# Annotated walk-through: a minibinder on a helical face of Si:dkey-33c12.4

The binder covers a mostly helical face of its target that combines two kinds of surface: a greasy, aromatic patch and a generous scatter of positive charge. The target is Si:dkey-33c12.4 from Percomorphaceae, and the sequence used may be only one domain of it. The binder is a 76-residue minibinder with two helices and two short strands.

Target sequence: VIQLDEAFVNMGNRLAASGQYEKAVKCFTEAIKFNPKEFKLFGNRSLCFERLQQYESALTDADVALSMEPNWIKGLFRKGKALCGLKRYYEASLIYKEVLRLESTKKTKV

Starting binder sequence: MKKETKKEIKKLAKKVLKKAEKIIEETGDPDIVDVDIVDPEEDEPVLVFAADDNPELDKLKDEAREEFRKLIKKLN

Co-folded model of the target and the binder:
Amino acid sequence: VIQLDEAFVNMGNRLAASGQYEKAVKCFTEAIKFNPKEFKLFGNRSLCFERLQQYESALTDADVALSMEPNWIKGLFRKGKALCGLKRYYEASLIYKEVLRLESTKKTKV
Amino acid sequence: MKKETKKEIKKLAKKVLKKAEKIIEETGDPDIVDVDIVDPEEDEPVLVFAADDNPELDKLKDEAREEFRKLIKKLN
Repeated sequence: VIQLDEAFVNMGNRLAASGQYEKAVKCFTEAIKFNPKEFKLFGNRSLCFERLQQYESALTDADVALSMEPNWIKGLFRKGKALCGLKRYYEASLIYKEVLRLESTKKTKV
Repeated sequence: MKKETKKEIKKLAKKVLKKAEKIIEETGDPDIVDVDIVDPEEDEPVLVFAADDNPELDKLKDEAREEFRKLIKKLN
């Protein structure tokens, strides 16, 4: 049982929920070392970076997550938020249009 | 969109986010959620949830979208 990486994820989530985003980033960074292909960890860290107003880091992590799961709505949302923080609003609007498109197609998957 | 309307829908999104975070905490879900308003074509704002698929959030999402729709109608 790999308890250390699960502990880092759980601690990171609790820290983020309490607004301790710098500490949460450290926890997710450690978790990533154990599970570097778990795209959700990059999404979690991206949110924390965005909340810390570190928008370039937020964008980088969102893009890493999307390289693993291109249609991950949550990852696209993270990218949109980071782009808004960088004042790249046209790019953000394109991302948000894609988020809305994907949300509408989930109900009618064929 | 009017300044007052933007303030009110932002306030609603914040309230909904707190409720979603509480649900995630209570269920032990490792998800980190967010809620925001997006209006990519500047004609109709939409309430969006940045959350993994989670049946325990479905009721909140439905209620929040209904409250959002009523708020937009009321303020227009």

On the target, F77, Y96, V99 and L100 form the greasy patch, with F28 and L47 offering more hydrophobic surface nearby. Around them lie the positive residues K40, R51, K74, R78, K81, K97 and K106, while E103 is a lone acidic contact. The starting binder met this surface mainly with its strands and the loops beside them. Its aspartates D31, D34, D36, D52 and D53 were paired with lysines and arginines, and I32, V38, P40, V46, V48 and A50 covered the hydrophobic parts.

Both the structures and the verdicts below were computed from models of the two proteins together; nothing was measured in a laboratory. Each variant was compared with the reference, meaning the best design so far, which at first was the starting design.

1. The first variant was D36S/V46A/F49M. In strand 1, the binder's D36 touched F77 and formed a salt bridge with K81. In strand 2, V46 rested on L100, and F49 only grazed E103. The modelled interface deteriorated, so the reference stayed unchanged. S36 kept its contact with F77 but lost the bridge to K81, as expected when an uncharged side chain replaces an acid. A46 still reached L100, though with a smaller surface, and M49 changed little. New salt bridges from the binder's E42 to K97 and K61 to E103 evidently did not compensate. The three mutations were not separated, so the blame is shared.

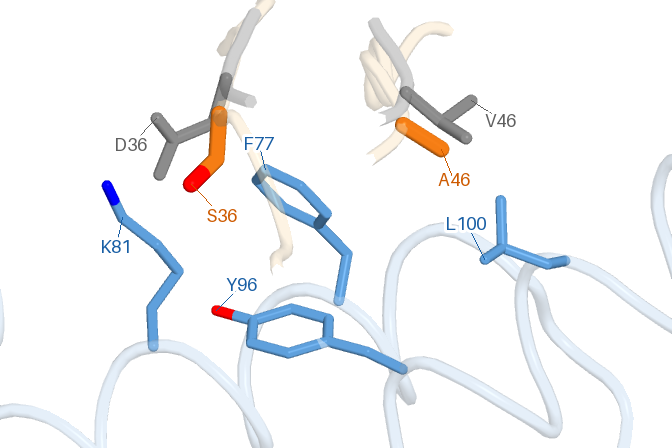
Close-up of D36S and V46A, with the old side chains in gray, the new ones in orange and the target's F77, K81, Y96 and L100 in blue. Throughout, dashed lines are the polar contacts of just the one model drawn; the text follows the consensus of the predictions, so the two can differ.

2. Next came K6D/D31S. K6, in helix 1, had no steady contact with the target, while D31, in a loop, formed a salt bridge with K74. This variant came out behind in the prediction, and neither mutation was kept. S31 made only a marginal contact with K74, and the neighboring I32 no longer reached N13 or F28. Serine is polar but carries no charge to pair with a lysine, which probably contributed. The part played by K6D cannot be told apart.

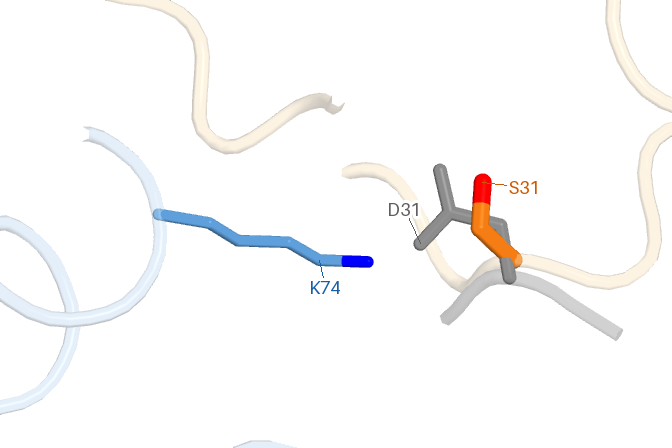
Close-up of D31S beside the target's K74.

3. P40V changed a single residue in strand 1. P40 lay across S93, Y96, K97 and L100, a broad contact for a small side chain. The mutation was predicted to be neutral, and the reference kept its proline. V40 touched only K97, and the binder's D34 lost its bridge to K81, while D62 gained one to K107. Gains and losses may roughly have cancelled, but the contacts alone do not settle it.

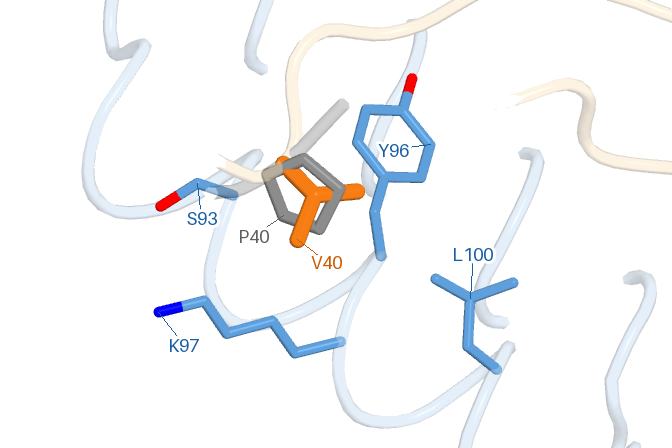
Close-up of P40V near the target's S93, Y96, K97 and L100.

4. P30D/D34V/V38G altered three contact positions at once. The backbone of P30 hydrogen-bonded to N13, D34 formed salt bridges with R51 and K81 while touching F77, and V38 covered Y96 and L100. Predicted binding was much weaker, and the reference stood. The model gave no trustworthy placement for this variant, so there are no new contacts to read. One likely factor is that valine cannot answer the positive charge of R51 and K81. Glycine also removes the side chain that covered Y96 and L100, and the three effects cannot be divided.

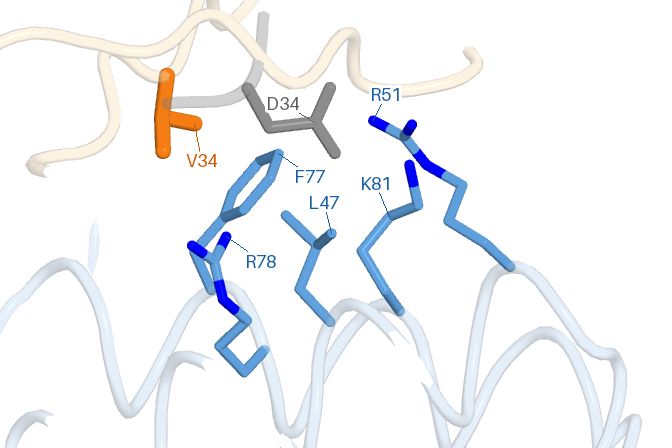
Close-up of D34V laid onto the earlier design's pose, with the target's L47, R51, F77, R78 and K81.

5. P30D/A50D paired the same loop change with one in strand 2. P30 again supplied its backbone hydrogen bond to N13, and A50 sat against F77. The prediction ranked this variant behind the reference, which was retained. Its placement on the target was too uncertain to interpret contact by contact. A charged aspartate is a poor substitute for alanine against an aromatic ring, a plausible reason for the loss, although P30D may also have contributed.

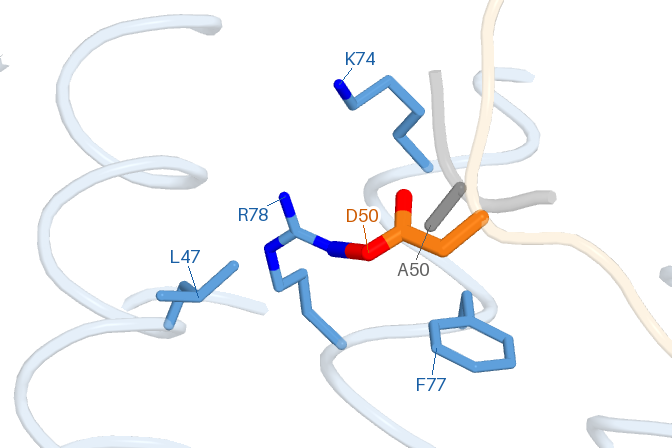
Close-up of A50D near the target's L47, K74, F77 and R78.

6. D31F returned to the loop position that bridges K74, this time as a lone mutation. It was predicted to be strongly deleterious, and D31 remained in the reference. No reliable pose emerged, so the fate of the phenylalanine is unknown. The inference is simple: a large, uncharged aromatic group replaced the acid that had matched a lysine. Because nothing else changed, the predicted loss belongs to this mutation.

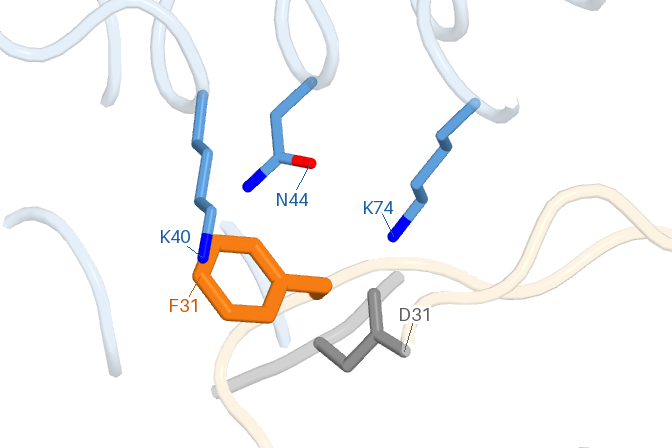
Close-up of D31F near the target's K40, N44 and K74.

7. V38L/F49Y made two conservative-looking changes in the strands. V38 covered Y96 and L100, and F49 stood at the fringe of the interface near E103. The modelled interface deteriorated badly, and both original residues stayed. With the variant's placement unresolved, the cause is open. Leucine is larger than valine and may not have fitted at position 38, but F49Y was never tested apart from it.

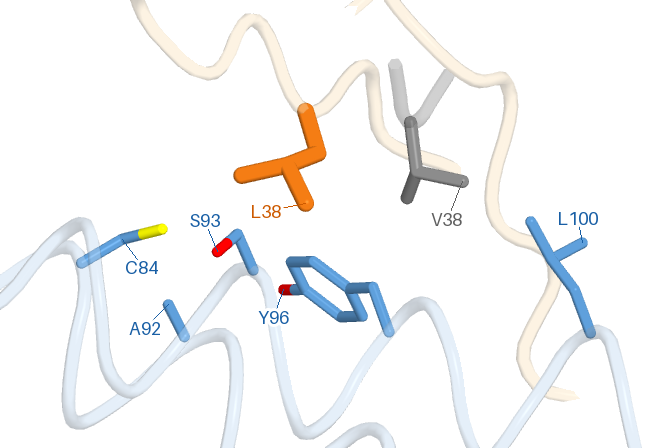
Close-up of V38L near the target's C84, A92, S93, Y96 and L100.

8. D52K/R65Y reversed a charge in one place and removed one in another. D52, in a loop, formed salt bridges with K40 and K74; R65, in helix 2, lay at the edge of the contact near E103. Far weaker binding was predicted, leaving the reference as it was. The model could not place this variant with confidence. A lysine at 52 would face two target lysines, so repulsion between like charges is a reasonable explanation. Losing the positive charge of R65 near E103 may have added to it.

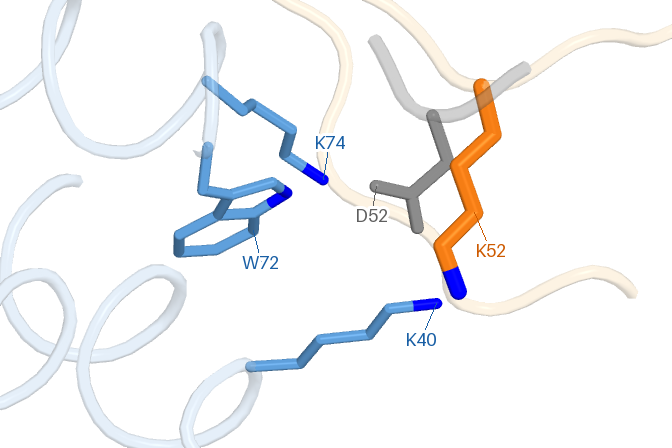
Close-up of D52K laid onto the earlier design's pose, with the target's K40, W72 and K74.

9. D29S altered a loop residue just before the interface segment that begins at P30. D29 had no steady contact with the target. This variant came out ahead in the prediction and became the new reference, so S29 was carried forward. The serine made no steady contact either. The benefit therefore belongs to this one mutation, but the contacts do not explain it.

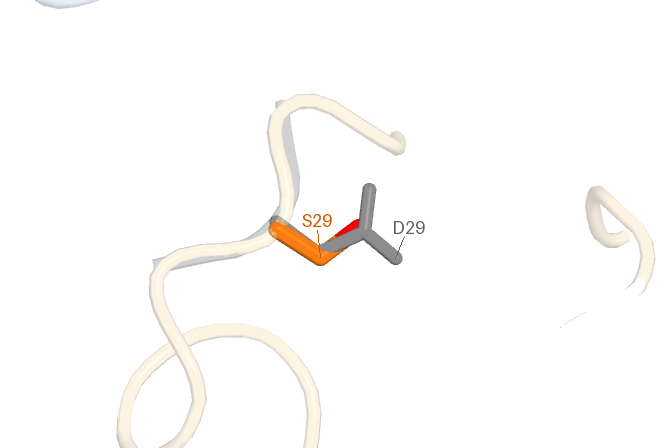
Close-up of D29S, with no target residue near enough to be drawn.

10. D34V/D36E, built on the reference with S29, changed two neighboring acids in strand 1. D34 bridged R51 and K81 and touched F77; D36 also touched F77 and bridged K81. The pair was predicted to be highly deleterious, and neither mutation was adopted. Again no dependable pose was available. D34V discarded a negative charge in positive surroundings, whereas D36E kept the charge on a longer side chain. The first change is the easier one to fault, but the pair was not separated.

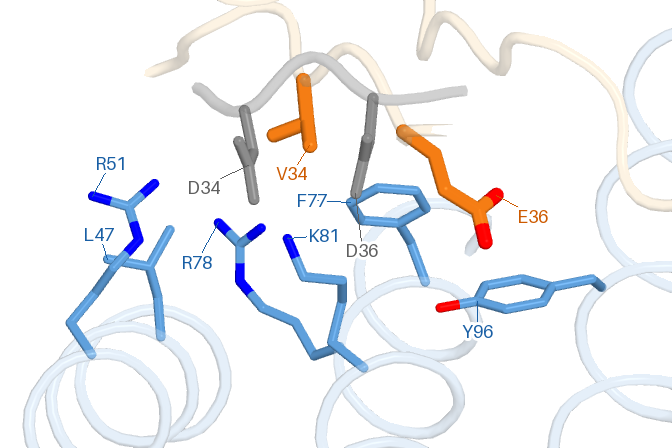
Close-up of D34V and D36E laid onto the earlier design's pose, with the target's L47, R51, F77, R78, K81 and Y96.

11. V48M placed a longer hydrophobic side chain in strand 2, where V48 touched F77. The outcome was predicted to be neutral, and V48 stayed in the reference. M48 kept F77 and added Y96, V99 and L100, while the binder's V38 lost its contact with L100. The longer side chain evidently reached more of the greasy patch, yet more contact did not by itself bring stronger predicted binding.

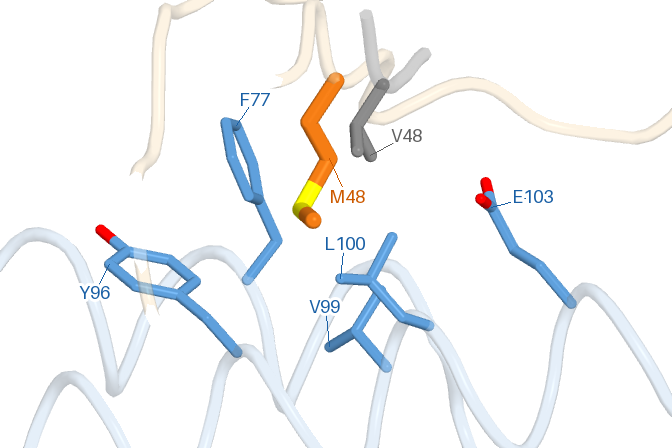
Close-up of V48M near the target's F77, Y96, V99, L100 and E103.

12. I72L exchanged two hydrophobic residues of similar size in helix 2. I72 had no steady contact with the target. Predicted binding was essentially unchanged, and the isoleucine was retained. L72 did not touch the target either, so a neutral result is unsurprising for so mild a change away from the interface.

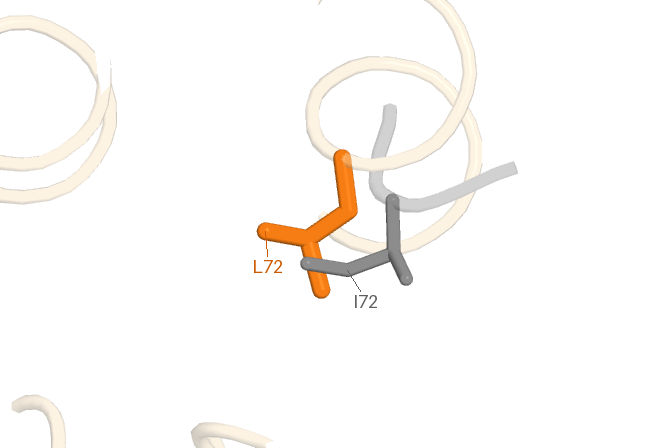
Close-up of I72L, with no target residue near enough to be drawn.

13. P40I/V48M joined a new residue at 40 to the methionine already tried at 48. P40 touched S93, Y96, K97 and L100, and V48 touched F77. The modelled interface improved, and both mutations entered the reference alongside S29. I40 lay against Y96, K97 and L100, while M48 covered F77, Y96, V99 and L100. Together they probably gave the aromatic and aliphatic patch better hydrophobic cover, despite the loss of D52's bridge to K40 and some contacts of D36 and V38. V48M alone had been neutral and P40I was not tested alone, so the gain belongs to the pair.

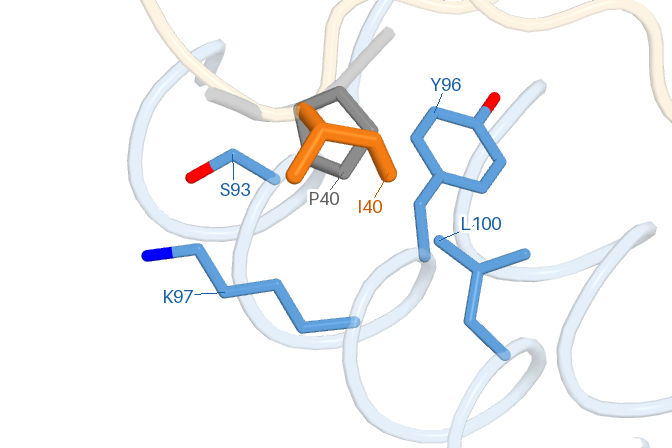
Close-up of P40I near the target's S93, Y96, K97 and L100.

14. I37V/E41S/D52E touched strand 1 twice and a loop once. I37 had no steady target contact, E41 formed a salt bridge with K97, and D52 formed one with K74. The combination was predicted to be beneficial, and all three mutations were carried forward. V37 remained out of contact, and S41 gave up the bridge to K97. E52, however, bridged both K40 and K74, hydrogen-bonded to W72 and rested against W72 and K74. Glutamate keeps the acid on a longer side chain, which may explain its wider reach. That makes D52E a plausible contributor, not a proven one.

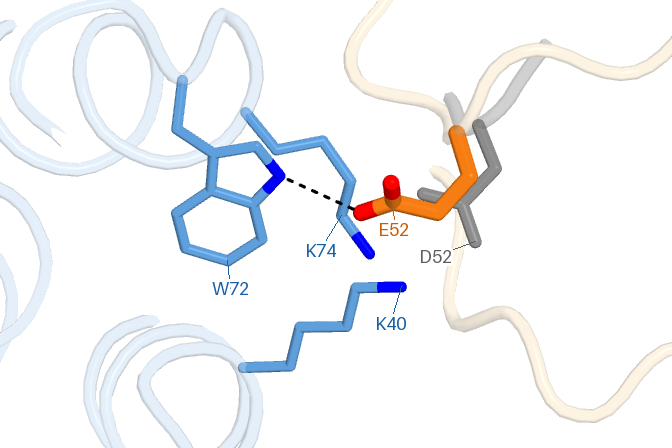
Close-up of D52E near the target's K40, W72 and K74.

15. I9A shortened a hydrophobic side chain in helix 1. I9 had no steady contact with the target. Predicted binding was weaker, and the reference kept I9. A9 made no target contact either, so the interface does not account for the loss. Alanine is much smaller, and the change may have weakened packing within the binder itself.

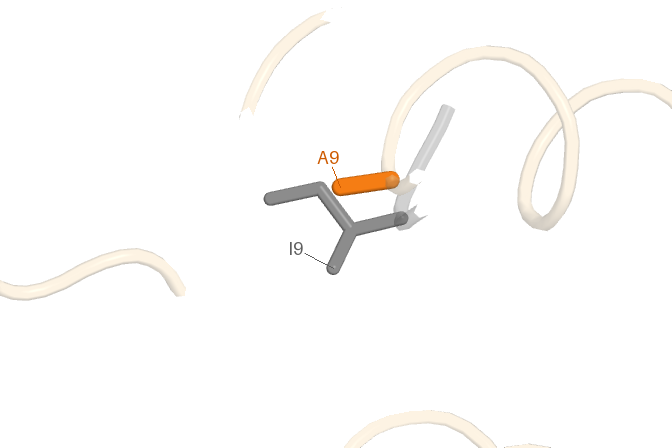
Close-up of I9A, with no target residue near enough to be drawn.

16. I9A/I24L/I72L combined that change with two isoleucine-to-leucine swaps, one in each helix. None of the three original residues steadily touched the target. This variant fell behind in the prediction, and none of its mutations was kept. The new residues made no steady contacts. I9A alone had been unfavorable and I72L alone neutral, so I9A is a likely contributor; I24L was never isolated.

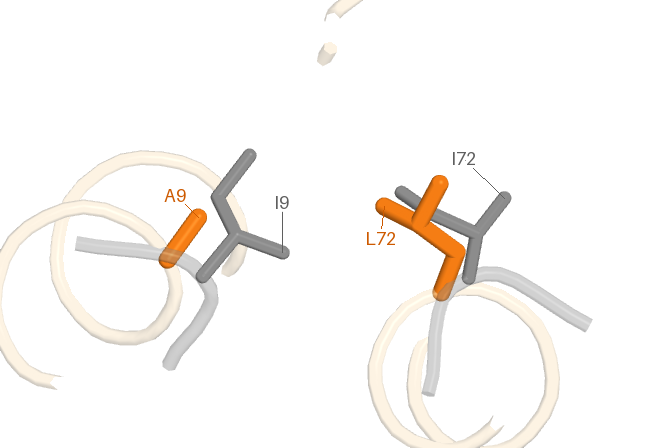
Close-up of I9A and I72L, with no target residue near enough to be drawn.

17. P45I replaced a proline in strand 2, close to the contact residue V46. P45 itself had no steady contact with the target. The mutation was predicted to be severely deleterious, and P45 stayed. I45 gained no steady contact, so the interface gives no direct explanation. Proline restricts the backbone in a way isoleucine does not, and an effect on the binder's own shape is possible.

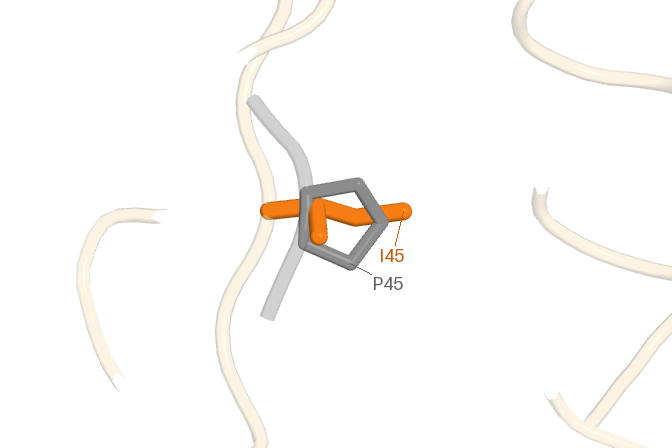
Close-up of P45I, with no target residue near enough to be drawn.

The overall best design was therefore the reference reached with I37V/E41S/D52E, which also carried D29S, P40I and V48M. Its predicted binding was far stronger than that of the starting design, and its modelled interface was confident.

Final binder sequence: MKKETKKEIKKLAKKVLKKAEKIIEETGSPDIVDVDVVDISEDEPVLMFAAEDNPELDKLKDEAREEFRKLIKKLN

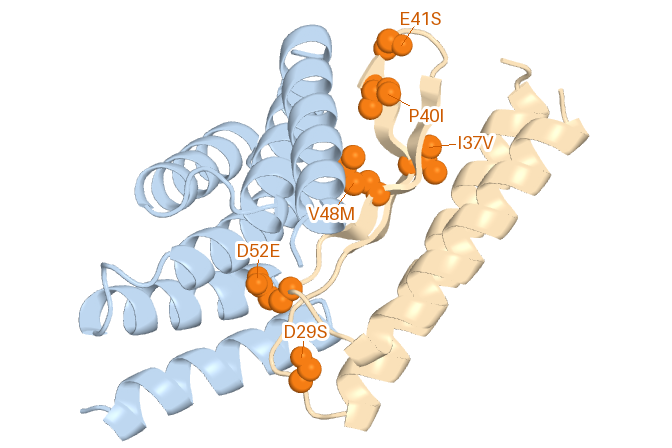
The whole final complex, with the target in pale blue, the binder in pale orange and the side chains that differ from the start shown as orange spheres.

What this target wants, according to the predictions, is a binder that matches both of its surfaces. Acids suit the positive rim. D31 pairs with K74, and both replacements tried there accompanied losses, with D31F doing so alone. D34 bridges R51 and R78 in the final model, and D36 bridges K81; variants that changed them fared worse, though always alongside other mutations. At 52, an acid facing K40 and K74 is favored, with glutamate the promising choice and lysine one to avoid, though neither was tested alone. D53, which bridges K106, was never varied.

The greasy patch of F77, Y96, V99 and L100 favors hydrophobic side chains. Isoleucine at 40 and methionine at 48 worked as a pair, while valine at 40 or methionine at 48 alone made little difference. V38 and A50 also belong to this contact, and the predictions give reason for caution about enlarging the first or putting a charge at the second. I32, lying against N13, F28, N44 and L47, was left untouched throughout.

Residues away from the interface matter too. The predictions favor serine at 29, and they favor keeping I9 and P45, even though none of these touches the target steadily. Counting contacts is therefore not enough: a binder for this surface needs acids opposite the lysines and arginines, hydrophobic cover over the aromatic patch, and a scaffold left sound enough to present both.